Substitutions in an antibody Fv against an ArnR1-like winged helix-turn-helix domain

The site posed a mixed chemical problem: helices bearing aromatic, aliphatic and polar side chains lay beside acidic strands and loops. A binder had to cover nonpolar surface without leaving buried polar groups unpaired. The target was an ArnR1-like winged helix-turn-helix domain-containing protein from unclassified Nitrososphaerota. All structures and binding outcomes here were computed, and none was measured in an assay.

Target sequence: MVHNNATVTDTLAIILASATGKGVSDKEIMSRTHLSYNYLLRYLTVLFQNVLIEYDESTNLLTTSEKGKRLLVTCKEIRKFIH

Starting Fv: VH: EVQLQESGPSLVKPSQTLSLTCSVTGDSITSGYWSWIRKFPGNKLEYMGYILTDGRAYYHPSLKSRISITRDTSKNQYYLQLNSVTTEDTATYYCARLYQLYWGQGTSVTVSS VL: DIVLTQSPATLSVTPGDSVSLSCRASQSREIDVHWYQQKSHESPRLLIKYTSELESGIPSRFSGSGSGTDFTLSINSVETEDFGMYFCQQLNPYRYTFGGGTKLEIK

This is the structural model for those sequences.
């Protein structure tokens, strides 16, 4: 599967930003990103493999990890520099 | 390169506690999600639970009352305790890094009197 | 819970044969499976992602298909380096699920 890297990076960032705080459901992420479940799983696989997002089984919510929060801050700083 | 090695008893009596150790090399256990998996006779796999980078653990609902997964970050090891075992707990037990195919070679545990 | 059942448990073939390995899910959830090869004393190698997408660097004799609860890995003209274990894997949204594997061995 080949994607525009900017588009893929933006989608990963949207997921991470959405899952800060108390977290979000997979349904809510699908609604915000307009992803099908199959494509959401593709993005989540990358995020889980890199320890950027976590699943809280007690709440059934996805939450951005501490590593994911740091990456999100770094991405925002880079975008300010470019834009 | 991440390597995982299980250790512990191969025979446990019914009603006792099964205790297994997973020794991890090649990465810190605080840098990933680490699980215990077992394979029953007949090739059925069960994910028993896992431990997060901050030390919280989550367990399969059918095991929640008798399972504990813990770690010792200074030894880079994590552990399985399964209380009150029965013959239904006879299986090959694996430690594995969740979301990746890094898992140990497995250790066979028989529960019998 | 979703259980993945692979069949057969062992498949004995001669190099040059074409084979199909089956993976059946206990439930359908609009999912994909990944296929991995594991040779003795090696780390697993991803072959097919998302049911049918060939991973970069994997020979085209490997292909995947399926939907719903039934998924297939096909190997056209098996080569001697293809012998080993094959696993299907599905990301159950929040924990992963593997089949028990199929051993592909020389007849």
């Amino acid at each position: 599967m080949v994607h525009n890297n900017a588009t893929v990076t933006d989608t990963l960032a949207i997921i991470l930003a959405s899952a800060t705080g108390k977290g979000v459901s997979d349904k809510e992420i699908m609604s915000r990103t307009h992803l099908s479940y199959n494509y959401l799983l593709r993005y989540l696989t990358v995020l889980f493999q890199n320890v950027l997002i976590e699943y809280d089984e007690s709440t059934n919510l996805l939450t951005t990890s501490e590593k994911g929060k740091r990456l999100l801050v770094t991405c925002k700083e880079i975008r300010k520099f470019i834009h | 390169e991440v390597q995982l090695q299980e250790s512990g008893p191969s025979l446990v009596k019914p009603s006792q506690t099964l205790s297994l150790t997973c020794s991890v090399t090649g990465d810190s256990i605080t840098s990933g999600y680490w699980s215990w998996i077992r394979k029953f006779p007949g090739n059925k796999l069960e994910y028993m639970g896992y431990i997060l980078t901050d030390g919280r653990a989550y367990y399969h609902p059918s095991l929640k009352s008798r399972i504990s997964i813990t770690r010792d970050t200074s030894k880079n090891q994590y552990y399985l305790q399964l209380n009150s075992v029965t013959t239904e707990d006879t299986a090959t037990y694996y430690c594995a890094r969740l979301y990746q195919l890094y898992w140990g070679q497995g250790t066979s545990v028989t529960v019998s009197s | 819970d979703i259980v993945l059942t692979q069949s057969p448990a062992t498949l004995s073939v001669t190099p040059g044969d074409s084979v199909s390995l089956s993976c059946r899910a206990s439930q359908s959830r609009e999912i994909d499976v990944h296929w991995y090869q594991q040779k003795s004393h090696e780390s697993p190698r991803l072959l097919i992602k998302y049911t049918s997408e060939l991973e970069s660097g994997i020979p085209s004799r490997f292909s995947g298909s399926g939907s719903g609860t039934d998924f297939t890995l096909s190997i056209n003209s098996v080569e001697t380096e293809d012998f080993g274990m094959y696993f299907c894997q599905q990301l159950n949204p929040y924990r992963y699920t593997f089949g028990g594997g199929t051993k592909l061995e020389i007849k």

H: and L: mark the binder's heavy and light chains, and target residues have no prefix. Numbering is sequential along each chain.

Round 1. Y to M at position H:33 was paired with E to W at position L:53. The tyrosine had rested against F48, V51 and E54 and hydrogen-bonded to the I53 backbone, while the glutamate had formed a salt bridge with R42. The pair impaired predicted binding and was dropped. No reliable pose emerged, and either substitution could have been responsible.

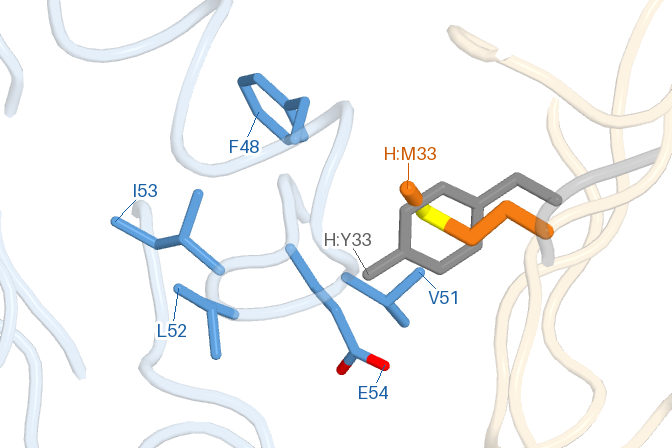
Y (gray) to M (orange) at H:33, with target residues F48, V51, I53 and E54 in blue. Only one of the repeated predictions is pictured each time, with dashes for its possible hydrogen bonds; the text follows the consensus of the predictions, so the two can differ.

Round 2. E to Y at position L:30 replaced a side chain that had grazed Y37 and N38. Predicted engagement of the target persisted about unchanged, and the parent sequence was kept. The tyrosine only brushed those residues and L41, suggesting a peripheral position.

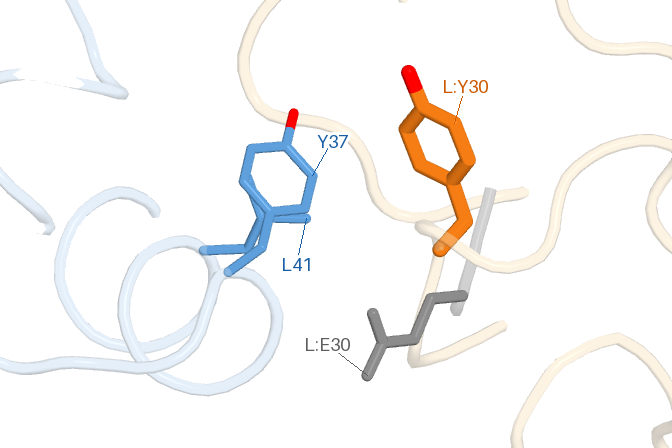
E to Y at L:30 with Y37 and L41, the parent overlaid on the new pose.

Round 3. Y to L at position L:50 removed a ring that had lain against R42. Predicted affinity came out about even with the parent sequence, which was retained. Leucine scarcely reached R42, and the salt bridge from L:E53 to R42 disappeared, so neither contact seemed essential.

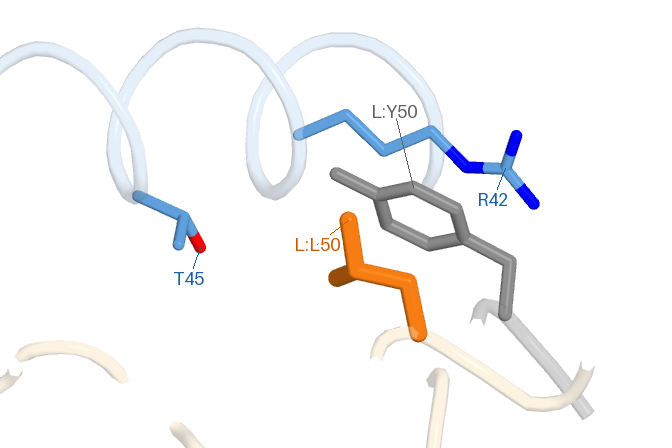
Y to L at L:50, with R42 and T45.

Round 4. Y to D at position H:33 accompanied D to K at position L:32. The tyrosine had contacted F48, V51, E54 and the I53 backbone, and the aspartate had lightly touched N38 and R42. The variant reduced predicted binding and was discarded. It gave no dependable pose. A carboxylate beside F48 and a lysine near R42 were both plausible liabilities.

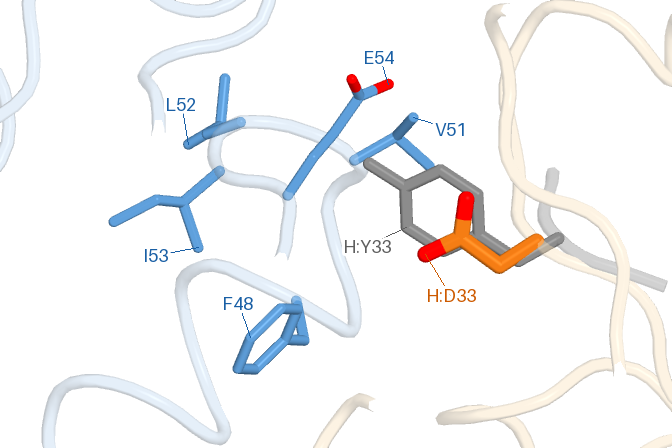
Y to D at H:33 with F48, V51, I53 and E54, the variant overlaid on the parent's pose.

Round 5. L to V at position H:52 came with L to N at position L:91. The first leucine had skimmed E54, and the second L41 and T45. Together the substitutions greatly improved predicted binding, and the variant became the parent sequence. H:V52 settled against E54 and L:N91 against L41. New hydrogen bonds joined H:Y50 to the Y55 backbone, H:Y58 to E54 and H:K64 to S58, although H:Y58 left E57. Smaller side chains may have allowed closer seating, but neither could be credited alone.

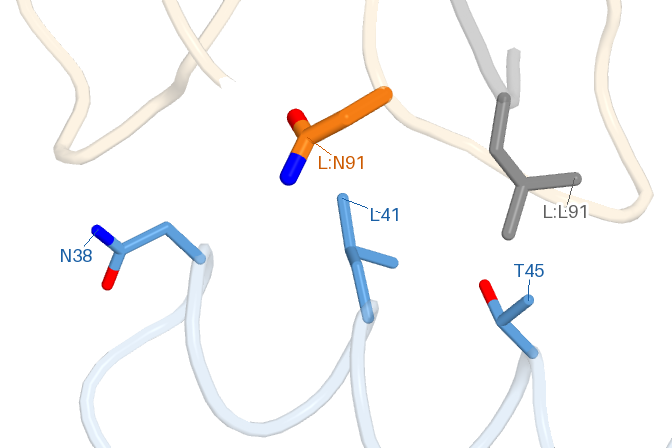
L to N at L:91, with N38, L41 and T45.

Round 6. R to E at position L:29 reversed the charge of a residue lying against Y37. Modelled engagement intensified, and the substitution joined the parent sequence. Glutamate also lay against Y37, so the contacts did not explain the gain.

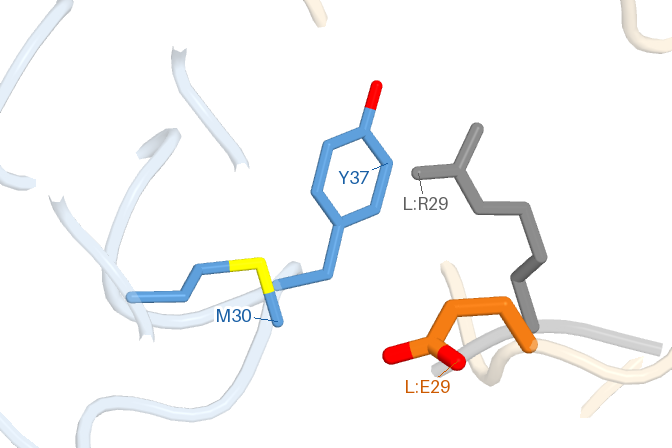
R to E at L:29, with M30 and Y37.

Round 7. S to G at position H:31 was combined with D to I at position L:32. The serine had grazed V51, while the aspartate by now held a hydrogen bond to N38 and a salt bridge to R42. Predicted affinity came out far behind the parent sequence, which stood. Glycine brushed Q49 and V51, and isoleucine pressed on N38 and L41. The pose shifted, trading the hydrogen bonds of H:Y50 to Y55 and H:Y58 to E54 for other polar contacts. That rearrangement may have caused the loss.

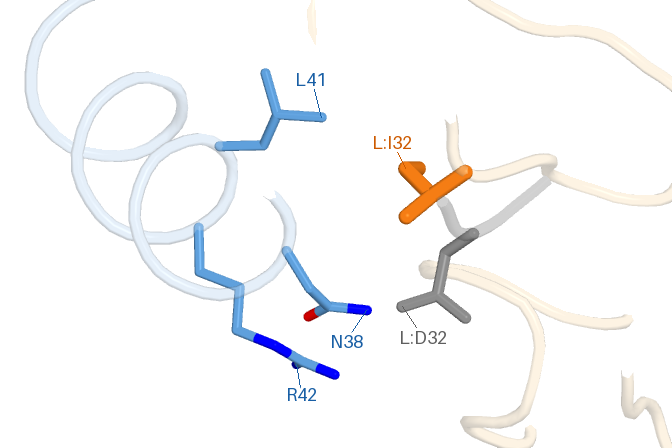
D to I at L:32, with N38, L41 and R42.

Round 8. D to I at position L:32 was made alone, again removing the partner of N38 and R42. It sharply reduced predicted binding and was rejected, showing that the glycine was not needed for a large loss. Isoleucine met Y37, N38 and L41, and the pose moved again, separating H:V52 from E54 and breaking the same heavy-chain hydrogen bonds. A branched nonpolar group here probably unseated the wider interface.

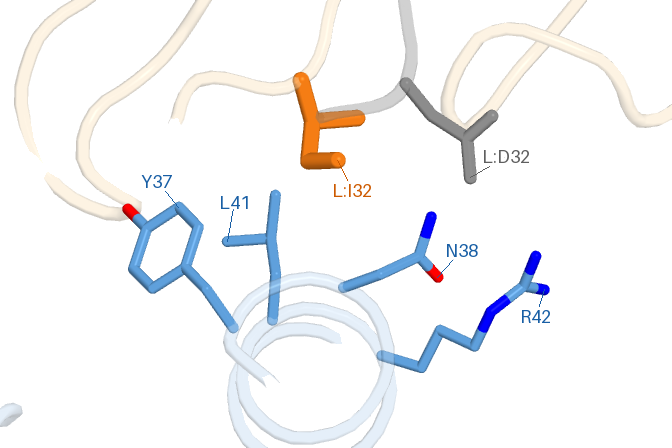
D to I at L:32, with Y37, N38, L41 and R42.

Round 9. Y to A at position H:50 was paired with Y to F at position H:99. The former tyrosine had hydrogen-bonded to the Y55 backbone, and the latter had leaned on T45 and Q49. The pair severely impaired predicted binding and was not kept. No trustworthy pose was found. Losing the ring and hydrogen bond at H:50 seemed the likelier cause, though it was not tested separately.

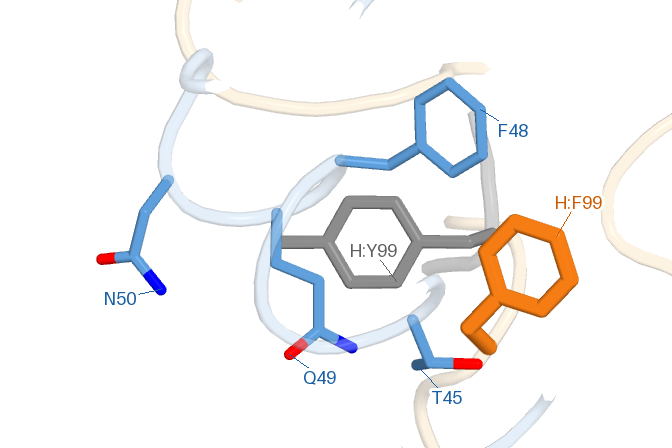
Y to F at H:99, with T45, F48 and Q49.

Round 10. Y to F at position L:94 removed a hydroxyl bonded to D26 from a ring nestled among L41, L44, F48, Y55 and L62. Computed engagement remained much the same, and the parent sequence stood. Phenylalanine kept all that packing and still touched D26, suggesting that the ring mattered more than its hydrogen bond.

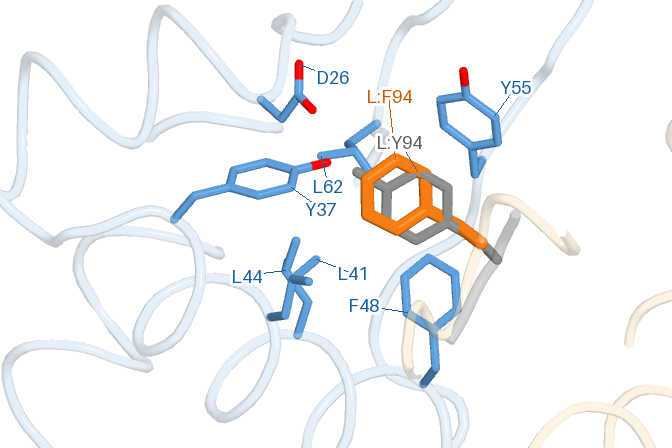
Y to F at L:94, with D26, L41, L44, F48, Y55 and L62.

Round 11. Y to K at position H:58 came with R to N at position L:95. The tyrosine had hydrogen-bonded to E54 and lain along E54, Y55 and D56. The arginine had rested on Y55 and hydrogen-bonded to it and N60. Predicted affinity fell far behind the parent sequence, and both were dropped. Lysine merely grazed Y55 and E57, asparagine made no lasting contact, and H:Y50 lost its backbone bond. A positive charge at H:58 apparently could not make up for the lost fit, even on this acidic stretch.

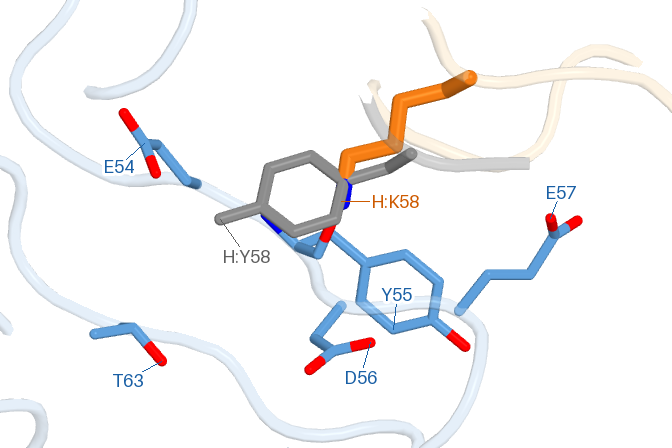
Y to K at H:58, with E54, Y55, D56 and E57.

Round 12. D to S at position L:32 and R to I at position L:95 replaced the aspartate bonded to N38 and R42 and the arginine bonded to Y55 and N60. The variant did essentially nothing to predicted binding and was not adopted. Serine only brushed N38, while isoleucine stayed against Y55. Unless the two effects offset each other, those polar bonds were dispensable, which pointed to isoleucine's bulk or nonpolar character as the earlier trouble at L:32.

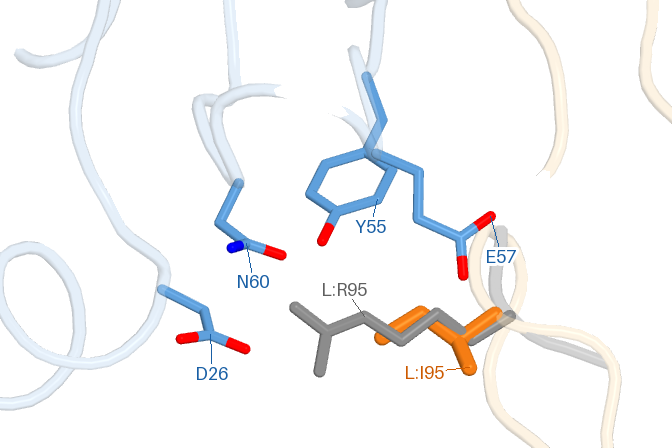
R to I at L:95, with D26, Y55, E57 and N60.

Round 13. Y to K at position H:33 replaced the ring that had covered F48, V51 and I53 and hydrogen-bonded to the I53 backbone. This single substitution greatly impaired predicted binding and was discarded. Lysine kept only F48, and H:V52, H:Y58 and H:K64 also lost contacts. Consistent with the methionine and aspartate variants, the patch appeared to favor a ring able to bond to the backbone.

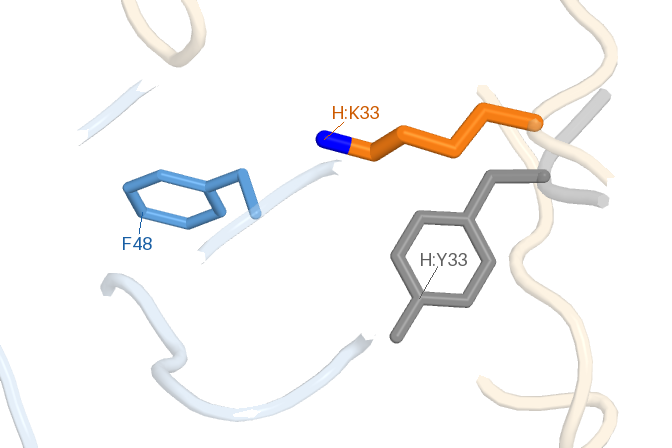
Y to K at H:33 with F48, the parent overlaid on the new pose.

Round 14. R to Y at position H:56 removed a salt bridge to E54. Predicted engagement waned steeply, and the arginine was retained. The variant could not be placed with confidence, so lost charge pairing remained a likely but unconfirmed reason.

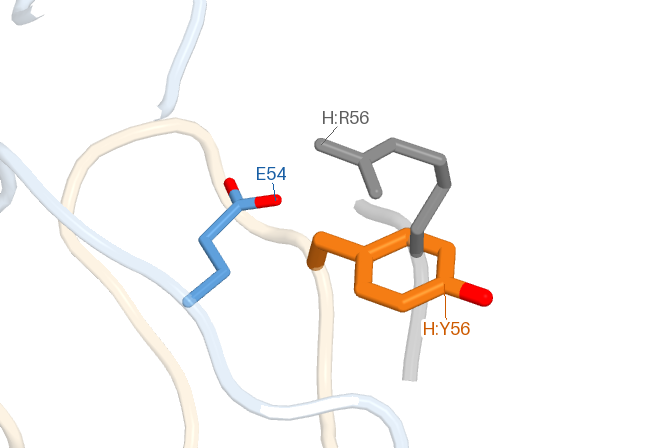
R to Y at H:56, with E54.

Round 15. Y to V at position H:99 shortened a side chain that had leaned on T45 and Q49. Predicted affinity came out ahead of the parent sequence, and the substitution was kept. Valine held on to Q49 and exchanged T45 for F48, perhaps because a compact nonpolar group fitted better against that ring.

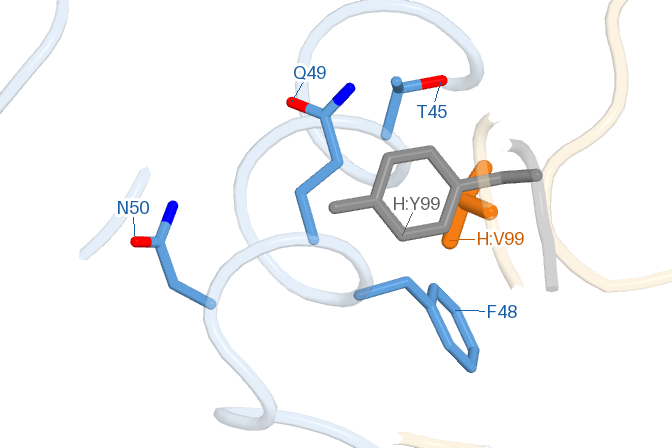
Y to V at H:99, with T45, F48 and Q49.

The best design carried H:V52, H:V99, L:E29 and L:N91. It was predicted to bind far better than the start, with a confidently modelled interface.

Final Fv: VH: EVQLQESGPSLVKPSQTLSLTCSVTGDSITSGYWSWIRKFPGNKLEYMGYIVTDGRAYYHPSLKSRISITRDTSKNQYYLQLNSVTTEDTATYYCARLVQLYWGQGTSVTVSS VL: DIVLTQSPATLSVTPGDSVSLSCRASQSEEIDVHWYQQKSHESPRLLIKYTSELESGIPSRFSGSGSGTDFTLSINSVETEDFGMYFCQQNNPYRYTFGGGTKLEIK

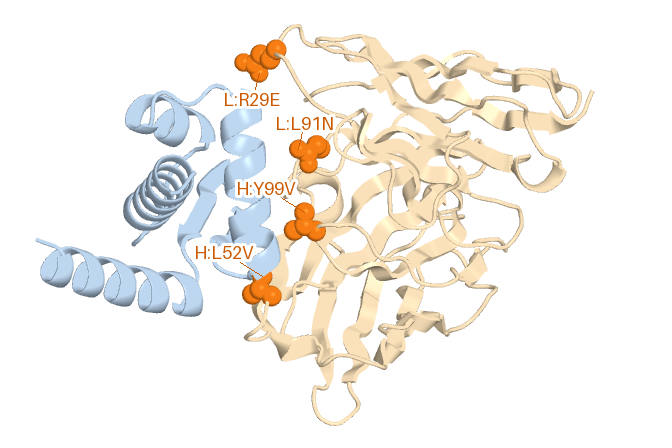
The final complex, with the target pale blue, the binder pale orange and the substituted side chains as orange spheres.

Along the target's strands, the predictions favored tyrosine at H:33, covering F48 and V51 and bonding to the I53 backbone, and arginine at H:56 opposite E54. Paired substitutions also supported keeping tyrosines at H:50 and H:58, and taking H:V52 together with L:N91. Against the helical face, the models favored a compact nonpolar residue at H:99 and glutamate over arginine at L:29, and accepted either tyrosine or phenylalanine at L:94. The contacts with R42 appeared expendable, and L:30 tolerated a ring. The changes to avoid, on these predictions, were a charge at H:33, loss of the H:56 arginine and a branched hydrophobic side chain at L:32.